Researcher: The binder covers a patch of strands, loops and helix edges on the catalytic subunit of molybdopterin synthase from Actinomycetes. The patch mixes two tryptophans with polar and charged residues.

Target sequence: MSADIVTGITDEPLDASALISSARRDTCGAVASFIGVVRNHDGGESVDAIEYSCHPSSQQILRDIVSEMRDRPGVHRIVAWHRVGHLGIGEDAMVVAVAAEHRAQAFRAVEAIVEDVKAKLPIWKKQELTDGSHNWSGL

Starting two-helix minibinder: MSKKELIKKIKKDFDKKMDKVMESAMAMLDAEYKKSGGKFDEEVKKYFQKVQKQAQDILKDLYKKKQALIKEVKKQ

Predicted starting complex, target first:
């Protein structure tokens, strides 16, 4: 039937292992996941940190994106979280986990969610560069 | 002004330009969200995607202009 969905925007650190593990279902032979991690570089620039900011509607938009996947065949549970605030190198900005009966269903759902988040979620990153300047970019 | 000082000024000027783009984009999203009464129907979603795309394009263009200007200063 419809998948169980948990989504959120938080200023607290994400626990990727716990979030991915929480997606597991006895009815599902596969769990696929994506972790968006802060890199030490972007576009040829050295990055010290990223400040993520969001429009208040981001909570609802993320839930709407994920909800469009509820009726995908074989998908039983979706967990999707995005962190906002100040993140250092190697910290997790985003975690998506999908439990599905078979691996192709899980992979396709994860890819679709991540692409829709990047296109639709009104979250912006301010990249704090090593030289003291910054860049802004979308997801 | 030395090359180093000029490049630092260019970086600071573009920080301000990019901040203004983001401030404007967020204000546009907030105004549309408030106009809708906090309801997120398909029309509001399309508007959000449009504004985000426009802002992304402007920011990309500003980055390219910044890098081109810095490159020209270094050649002198």
């Amino acid at each position: 039937m419809s998948a169980d969905i948990v989504t959120g925007i938080t200023d607290e650190p994400l626990d990727a292992s716990a979030l991915i593990s929480s997606a597991r279902r006895d009815t599902c032979g596969a769990v696929a996941s994506f972790i968006g991690v802060v890199r030490n570089h972007d576009g040829g620039e050295s990055v010290d940190a990223i400040e993520y900011s969001c429009h208040p509607s981001s909570q609802q938009i993320l839930r709407d994106i994920v909800s469009e996947m509820r009726d995908r065949p074989g998908v039983h549970r979706i967990v999707a979280w995005h962190r906002v605030g100040h993140l250092g190198i190697g910290e997790d900005a985003m975690v998506v986990a999908v439990a599905a009966e078979h691996r192709a269903q899980a992979f396709r759902a994860v890819e679709a969610i991540v692409e829709d988040v990047k296109a639709k979620l009104p979250i912006w990153k301010k990249q704090e560069l090593t030289d003291g300047s910054h860049n802004w970019s979308g997801l | 002004m030395s090359k180093k000082e000029l490049i630092k000024k260019i970086k600071k000027d573009f920080d301000k330009k990019m901040d203004k783009v983001m401030e404007s984009a967020m204000a546009m999203l907030d105004a549309e969200y408030k106009k809708s009464g906090g309801k997120f129907d398909e029309e509001v979603k399309k508007y959000f995607q449009k504004v985000q795309k426009q802002a992304q394009d402007i920011l990309k263009d500003l980055y390219k202009k910044k890098q081109a200007l810095i490159k020209e200063v270094k050649k002198q």

Modeller: All structures here are computed, and the verdicts rest on predictions about the interface, not on measured affinity. Each mutant is built on the current lead, initially that starting design, and compared with it.

Researcher: What comes of changing binder aspartate 19 to asparagine, tyrosine 33 to leucine and leucine 59 to methionine?

Modeller: Asp19 hydrogen-bonds to target His134 and Trp136, Tyr33 lies against target His55 and Ser57, and Leu59 meets Trp136. The modelled interface deteriorates sharply. Met59 reaches both target tryptophans, but Asn19 loses His134 and Leu33 only grazes His55. Either loss could contribute.

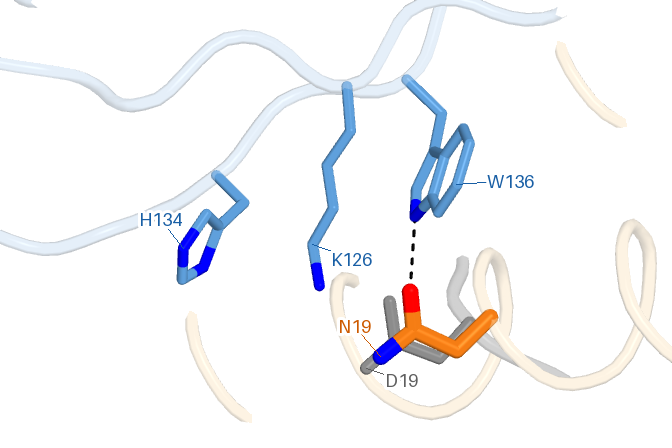
Aspartate 19 to asparagine, with the old side chain gray, the new one orange, and target Lys126, His134 and Trp136 blue. In every panel, a dashed line is a polar contact in that particular model; some don't hold up in repeat predictions, and the text doesn't count them.

Researcher: And glutamine 67 to lysine?

Modeller: Gln67 just brushes target Glu45. The modelled interface improves, making this the current lead. Lys67 also makes little contact, while binder Lys66 gains a hydrogen bond to target Ser133. Positive charge near Glu45 may help.

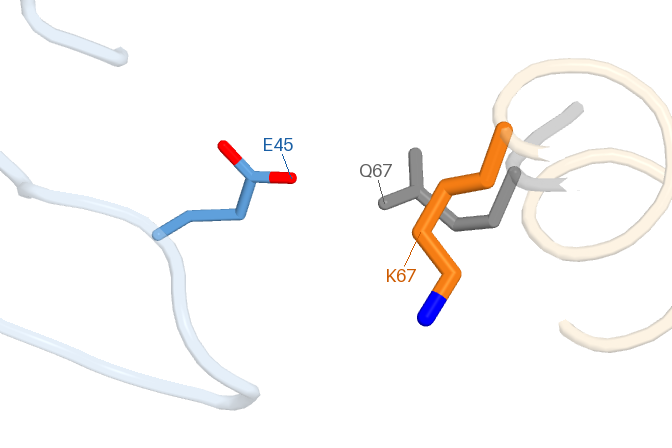
Glutamine 67 to lysine, beside target Glu45.

Researcher: What about aspartate 30 to leucine, phenylalanine 40 to leucine and leucine 59 to glycine?

Modeller: Asp30 skims target His55, Phe40 in the binder's loop covers target Ser57 and Ile61, and Leu59 meets target Trp136. The modelled interface deteriorates greatly. No reliable placement emerges, so contacts cannot explain it, though glycine may destabilize the second helix.

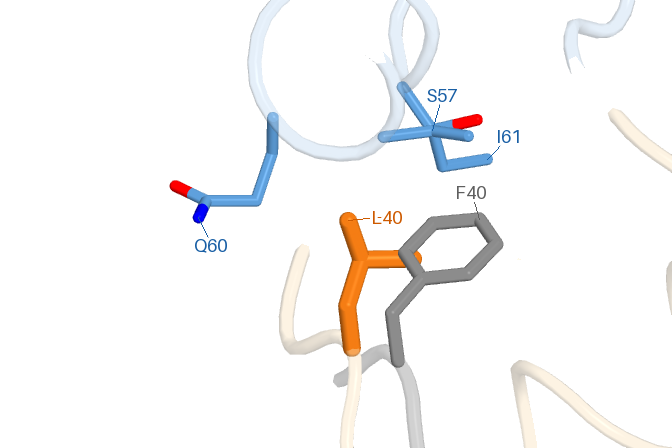
Phenylalanine 40 to leucine, with target Ser57, Gln60 and Ile61.

Researcher: And aspartate 30 to valine with leucine 59 to alanine?

Modeller: The old residues again face target His55 and Trp136, and the modelled interface deteriorates. Val30 settles against His55, but Ala59 has no consistent partner, and binder Lys45 loses its salt bridge to target Asp64. Alanine is probably too short to cover the tryptophan.

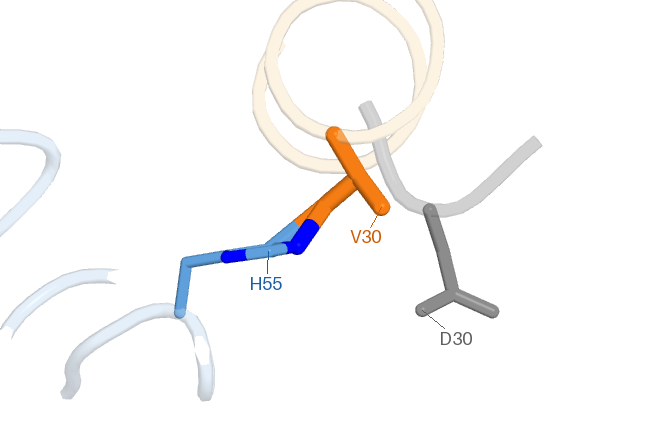
Aspartate 30 to valine, beside target His55.

Researcher: How do lysine 45 to glutamate, glutamine 49 to lysine and lysine 67 to tyrosine fare?

Modeller: Binder Lys45 pairs with target Asp64, Gln49 grazes target Ala119 and Lys120, and Lys67 brushes target Glu45. The modelled interface holds about level. The new glutamate pairs with Lys120, Lys49 stays peripheral, and Tyr67 rests on target Glu45. One salt bridge may simply replace another.

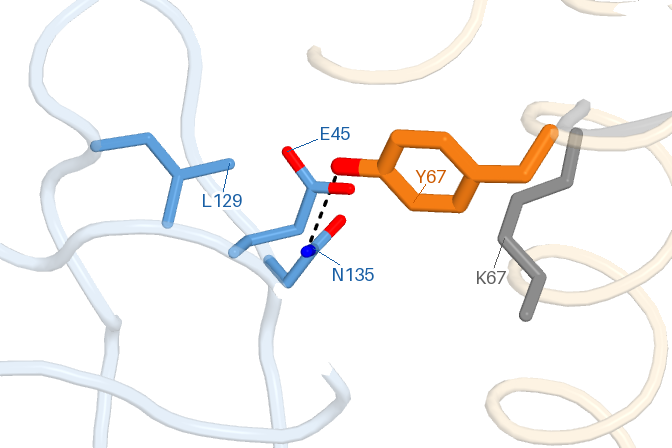
Lysine 67 to tyrosine, with target Glu45, Leu129 and Asn135.

Researcher: On the first helix, what of lysine 11 to arginine, aspartate 15 to serine and methionine 22 to valine?

Modeller: Lys11 pairs with target Asp131, Asp15 touches target Ser133 and His134, and Met22 spans target Trp124 and Trp136. The modelled interface improves, and all three substitutions enter the current lead. Arg11 bridges target Glu45 and Asp131, Ser15 keeps a hydrogen bond to the His134 backbone, and Val22 retains both tryptophans. Arginine's broad charged group plausibly suits the two acids, but its contribution is not isolated.

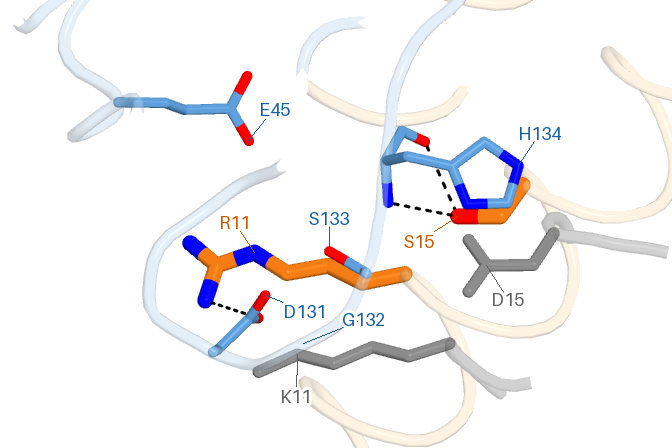
Aspartate 15 to serine and lysine 11 to arginine, with target Glu45, Asp131, Ser133 and His134.

Researcher: What does methionine 26 to phenylalanine do?

Modeller: Met26 sits against target His55 and Trp124. The modelled interface is essentially unchanged. Phe26 keeps both and adds target Pro56, but binder Ala55 and Gln56 lose Trp124, so gains and losses may cancel.

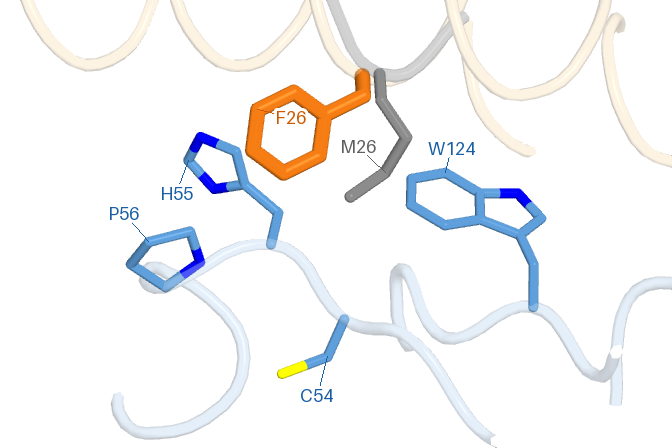
Methionine 26 to phenylalanine, with target His55, Pro56 and Trp124.

Researcher: And aspartate 19 to tyrosine with tyrosine 63 to asparagine?

Modeller: Asp19 bonds to target His134 and Trp136, while Tyr63 bonds to the backbone of target Gly43 and leans on target Asn135. Here the modelled interface deteriorates. Tyr19 touches Trp136 without hydrogen bonding, and Asn63 hardly reaches Asn135. The missing bonds are a likely cause.

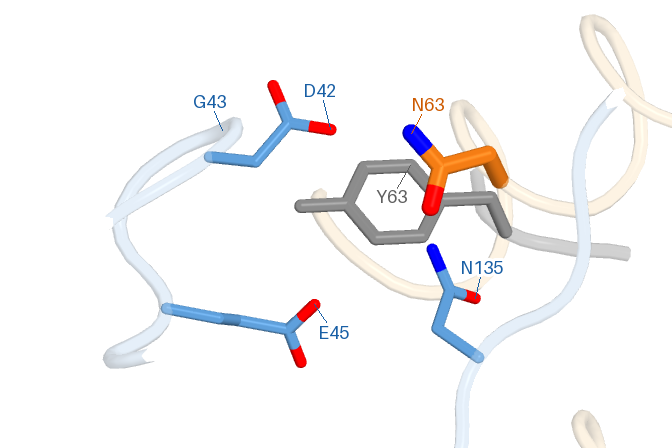
Tyrosine 63 to asparagine, with target Asp42, Gly43, Glu45 and Asn135.

Researcher: What follows from arginine 11 to tyrosine, methionine 18 to glutamate and valine 22 to threonine?

Modeller: Arg11 bridges the two target acids, Met18 covers target Asn135 and Trp136, and Val22 meets both tryptophans. The modelled interface deteriorates severely. Tyr11 hydrogen-bonds to target Glu45 but cannot form salt bridges, Glu18 bonds to the Trp136 backbone, and Thr22 loses target Trp124. Lost charge pairing and added polarity beside the rings may both cost.

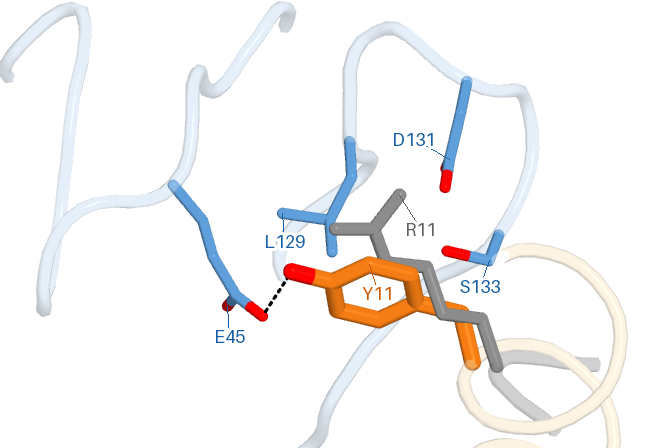
Arginine 11 to tyrosine, with target Glu45, Leu129 and Asp131.

Researcher: How about valine 22 to leucine, methionine 26 to serine and tyrosine 33 to histidine?

Modeller: Together the old residues cover target Trp136, Trp124, His55 and Ser57. The modelled interface deteriorates by a wide margin. Leu22 keeps both tryptophans, but Ser26 scarcely reaches His55 and His33 has no stable contact. The smaller side chains probably leave that stretch poorly covered.

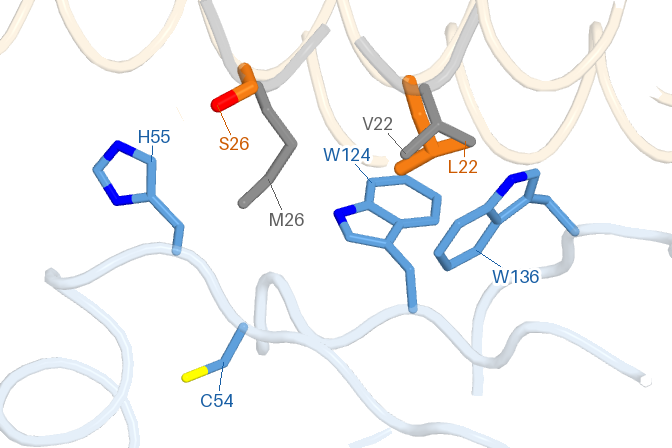
Valine 22 to leucine and methionine 26 to serine, with target His55, Trp124 and Trp136.

Researcher: And aspartate 19 to glycine, phenylalanine 48 to glutamine and glutamine 49 to leucine?

Modeller: Asp19 holds target His134 and Trp136, Phe48 nestles among target His55, Ile61 and Pro122, and Gln49 meets target Lys120. With this mutant the modelled interface deteriorates steeply. Gly19 loses the hydrogen bonds, Gln48 keeps Ile61 and bonds to target Ser57, and Leu49 retains Lys120. Removing the carboxylate and the aromatic ring could both matter.

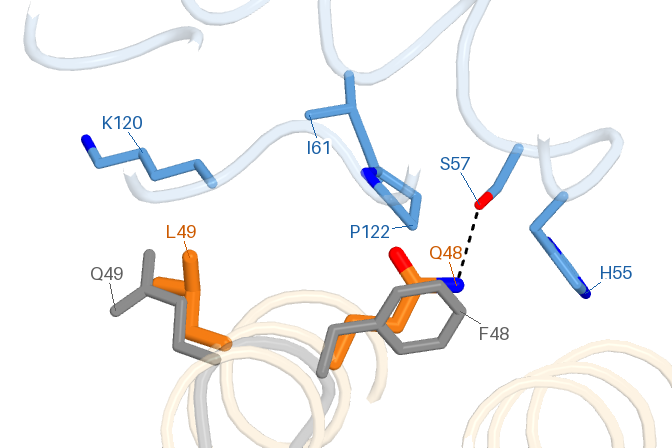
Phenylalanine 48 to glutamine and glutamine 49 to leucine, with target His55, Ser57, Ile61, Lys120 and Pro122.

Researcher: What about aspartate 19 to alanine alone?

Modeller: Asp19 has those same bonds to target His134 and Trp136. The modelled interface deteriorates. Ala19 still touches Trp136 and other contacts stay put, which suggests that accepting hydrogen bonds from these rings is what counts.

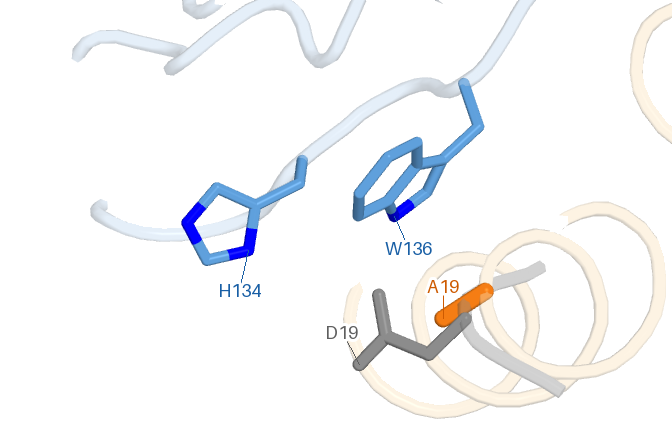
Aspartate 19 to alanine, with target His134 and Trp136.

Researcher: And valine 22 to tyrosine with glutamine 52 to isoleucine?

Modeller: Val22 meets both target tryptophans, while Gln52 bonds to the backbone of target Lys120 and lies on target Pro122 and Trp124. The modelled interface improves, and the current lead takes both substitutions. Tyr22 keeps the tryptophans and adds packing and a hydrogen bond with target Ser53. Ile52 gives up the backbone bond but keeps Pro122 and Trp124. Fuller nonpolar cover around Trp124 is a plausible reason.

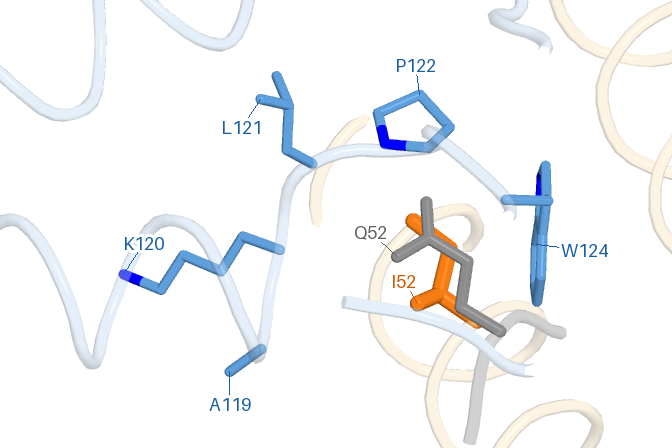
Glutamine 52 to isoleucine, with target Lys120, Pro122 and Trp124.

Researcher: What happens with arginine 11 to lysine and tyrosine 63 to phenylalanine?

Modeller: Arg11 pairs with target Glu45 and Asp131, and Tyr63 bonds to the target backbone at Asp42 and Gly43 while touching Asn135. The modelled interface stays much the same. Lys11 keeps Asp131, and Phe63 rests on Gly43 and Asn135. A positive charge and an aromatic ring apparently suffice.

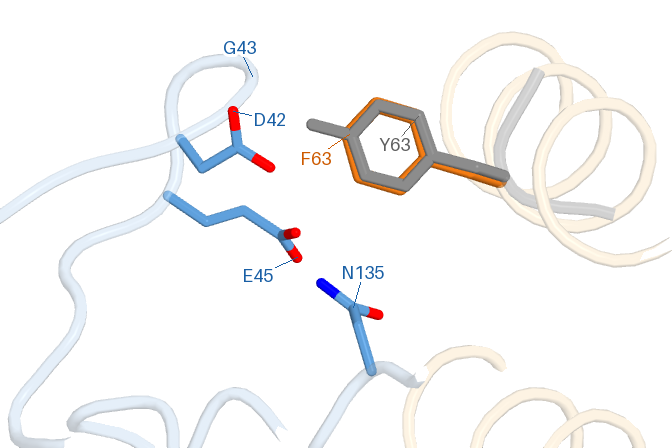
Tyrosine 63 to phenylalanine, with target Asp42, Gly43 and Asn135.

Researcher: And methionine 26 to phenylalanine with glutamine 56 to asparagine?

Modeller: Met26 covers target His55 and Trp124, while Gln56 bonds to the backbone of target Lys118 and touches target Gly138. There is little change in the modelled interface. Phe26 keeps only His55, but Asn56 bonds to Trp124, perhaps compensating.

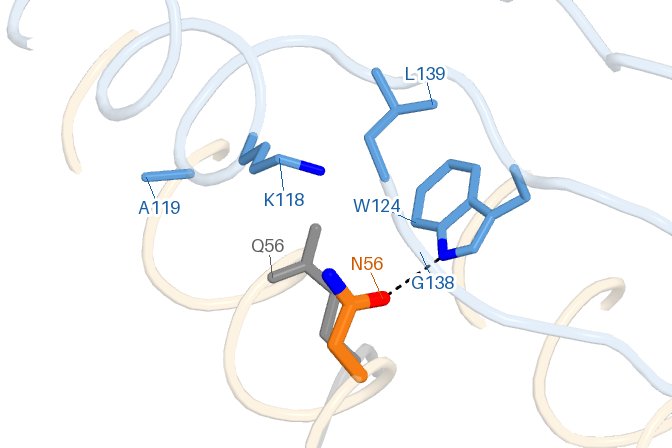
Glutamine 56 to asparagine, with target Lys118, Trp124 and Gly138.

Researcher: What of tyrosine 22 to valine with methionine 26 to phenylalanine?

Modeller: Tyr22 spans target Ser53 and both tryptophans, beside Met26 on target His55 and Trp124. The modelled interface deteriorates. Val22 loses Ser53, although Phe26 reaches it. Since Phe26 is tolerated in other mutants, losing the tyrosine is the likelier cause.

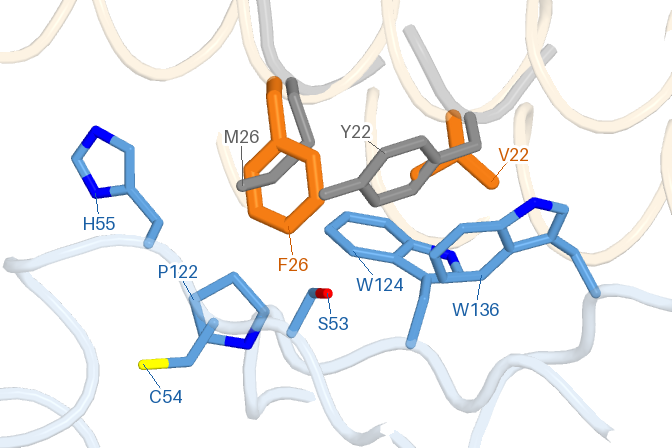
Methionine 26 to phenylalanine and tyrosine 22 to valine, with target Ser53, His55, Trp124 and Trp136.

Researcher: And methionine 26 to phenylalanine with leucine 29 to isoleucine?

Modeller: Met26 lies on target His55 and Trp124, which Leu29 only skims. For this pair, the modelled interface deteriorates. Ile29 engages both, but Phe26 and binder Leu59 lose Trp124, and binder Phe48 loses His55. Branching beside a bulky ring may disturb neighbouring packing.

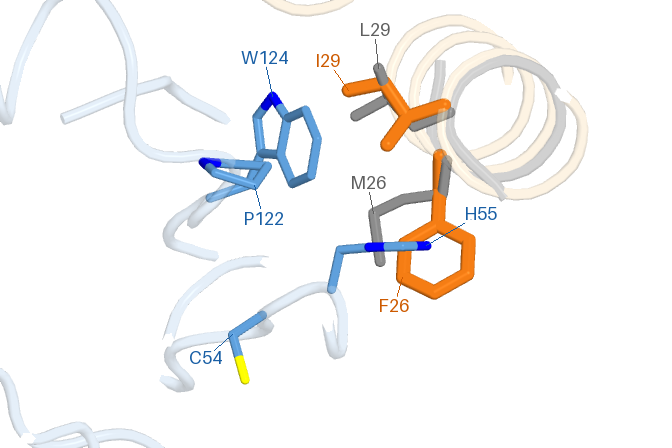
Methionine 26 to phenylalanine and leucine 29 to isoleucine, with target His55, Pro122 and Trp124.

Researcher: How do tyrosine 22 to valine, methionine 26 to phenylalanine and leucine 29 to isoleucine do together?

Modeller: The old residues face target Ser53, His55 and the tryptophans. Again the modelled interface deteriorates. Val22 keeps the tryptophans without Ser53, and Phe26 and Ile29 meet only His55. Thinner cover over Ser53 and target Trp124 may be responsible.

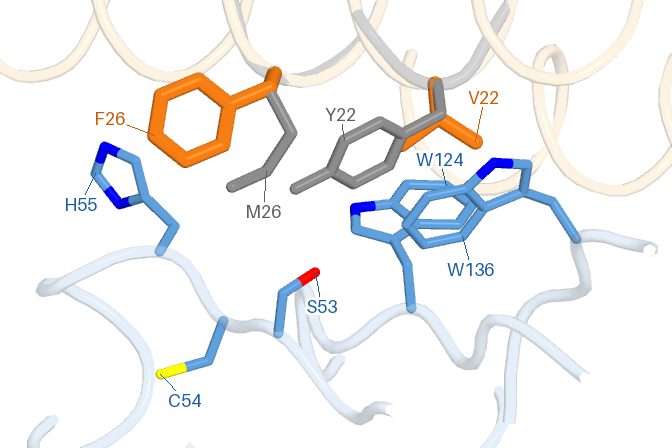
Tyrosine 22 to valine and methionine 26 to phenylalanine, with target Ser53, His55, Trp124 and Trp136.

Researcher: And glutamine 56 to asparagine alone?

Modeller: Gln56 contacts target Lys118 and Gly138. The modelled interface holds roughly steady. Asn56 bonds to target Trp124, while binder Tyr22 loses its hydrogen bond to target Ser53, hinting that the tyrosine's bulk matters more than that bond.

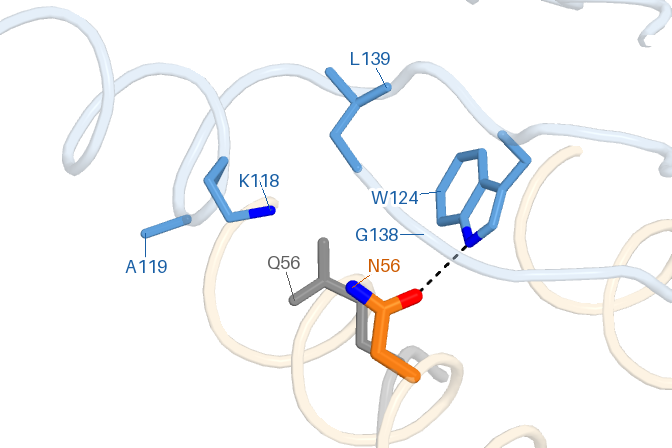
Glutamine 56 to asparagine, beside target Lys118, Trp124 and Gly138.

Researcher: Which design is best overall?

Modeller: The current lead, carrying Arg11, Ser15, Tyr22, Ile52 and Lys67. Its modelled interface improves greatly on the start and is confidently predicted.

Its sequence: MSKKELIKKIRKDFSKKMDKVYESAMAMLDAEYKKSGGKFDEEVKKYFQKVIKQAQDILKDLYKKKKALIKEVKKQ

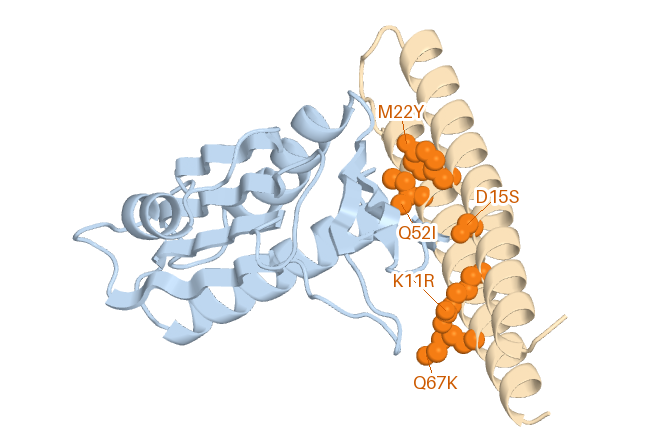
The final complex, with the target pale blue, the binder pale orange and side chains that differ from the start as orange spheres.

Researcher: So what does this target want from a binder?

Modeller: The predictions favor nonpolar cover over target Trp124 and Trp136, supplied by binder Met18, Tyr22, Met26, Ile52 and Leu59. Beside it they favor binder Asp19 bonding to target His134 and Trp136, a preference supported by a single substitution.

At the edges they favor positive charge at binder positions 11 and 67, near target Asp131 and Glu45, and an aromatic ring at binder position 63. Binder Tyr33, Phe40 and Phe48 provide aromatic cover around target His55 and Ile61, though their importance is inferred from combined substitutions.

They disfavor replacing binder Asp19, shrinking Leu59, pairing Phe26 with Ile29, and putting small or polar side chains where large nonpolar ones cover the target's rings.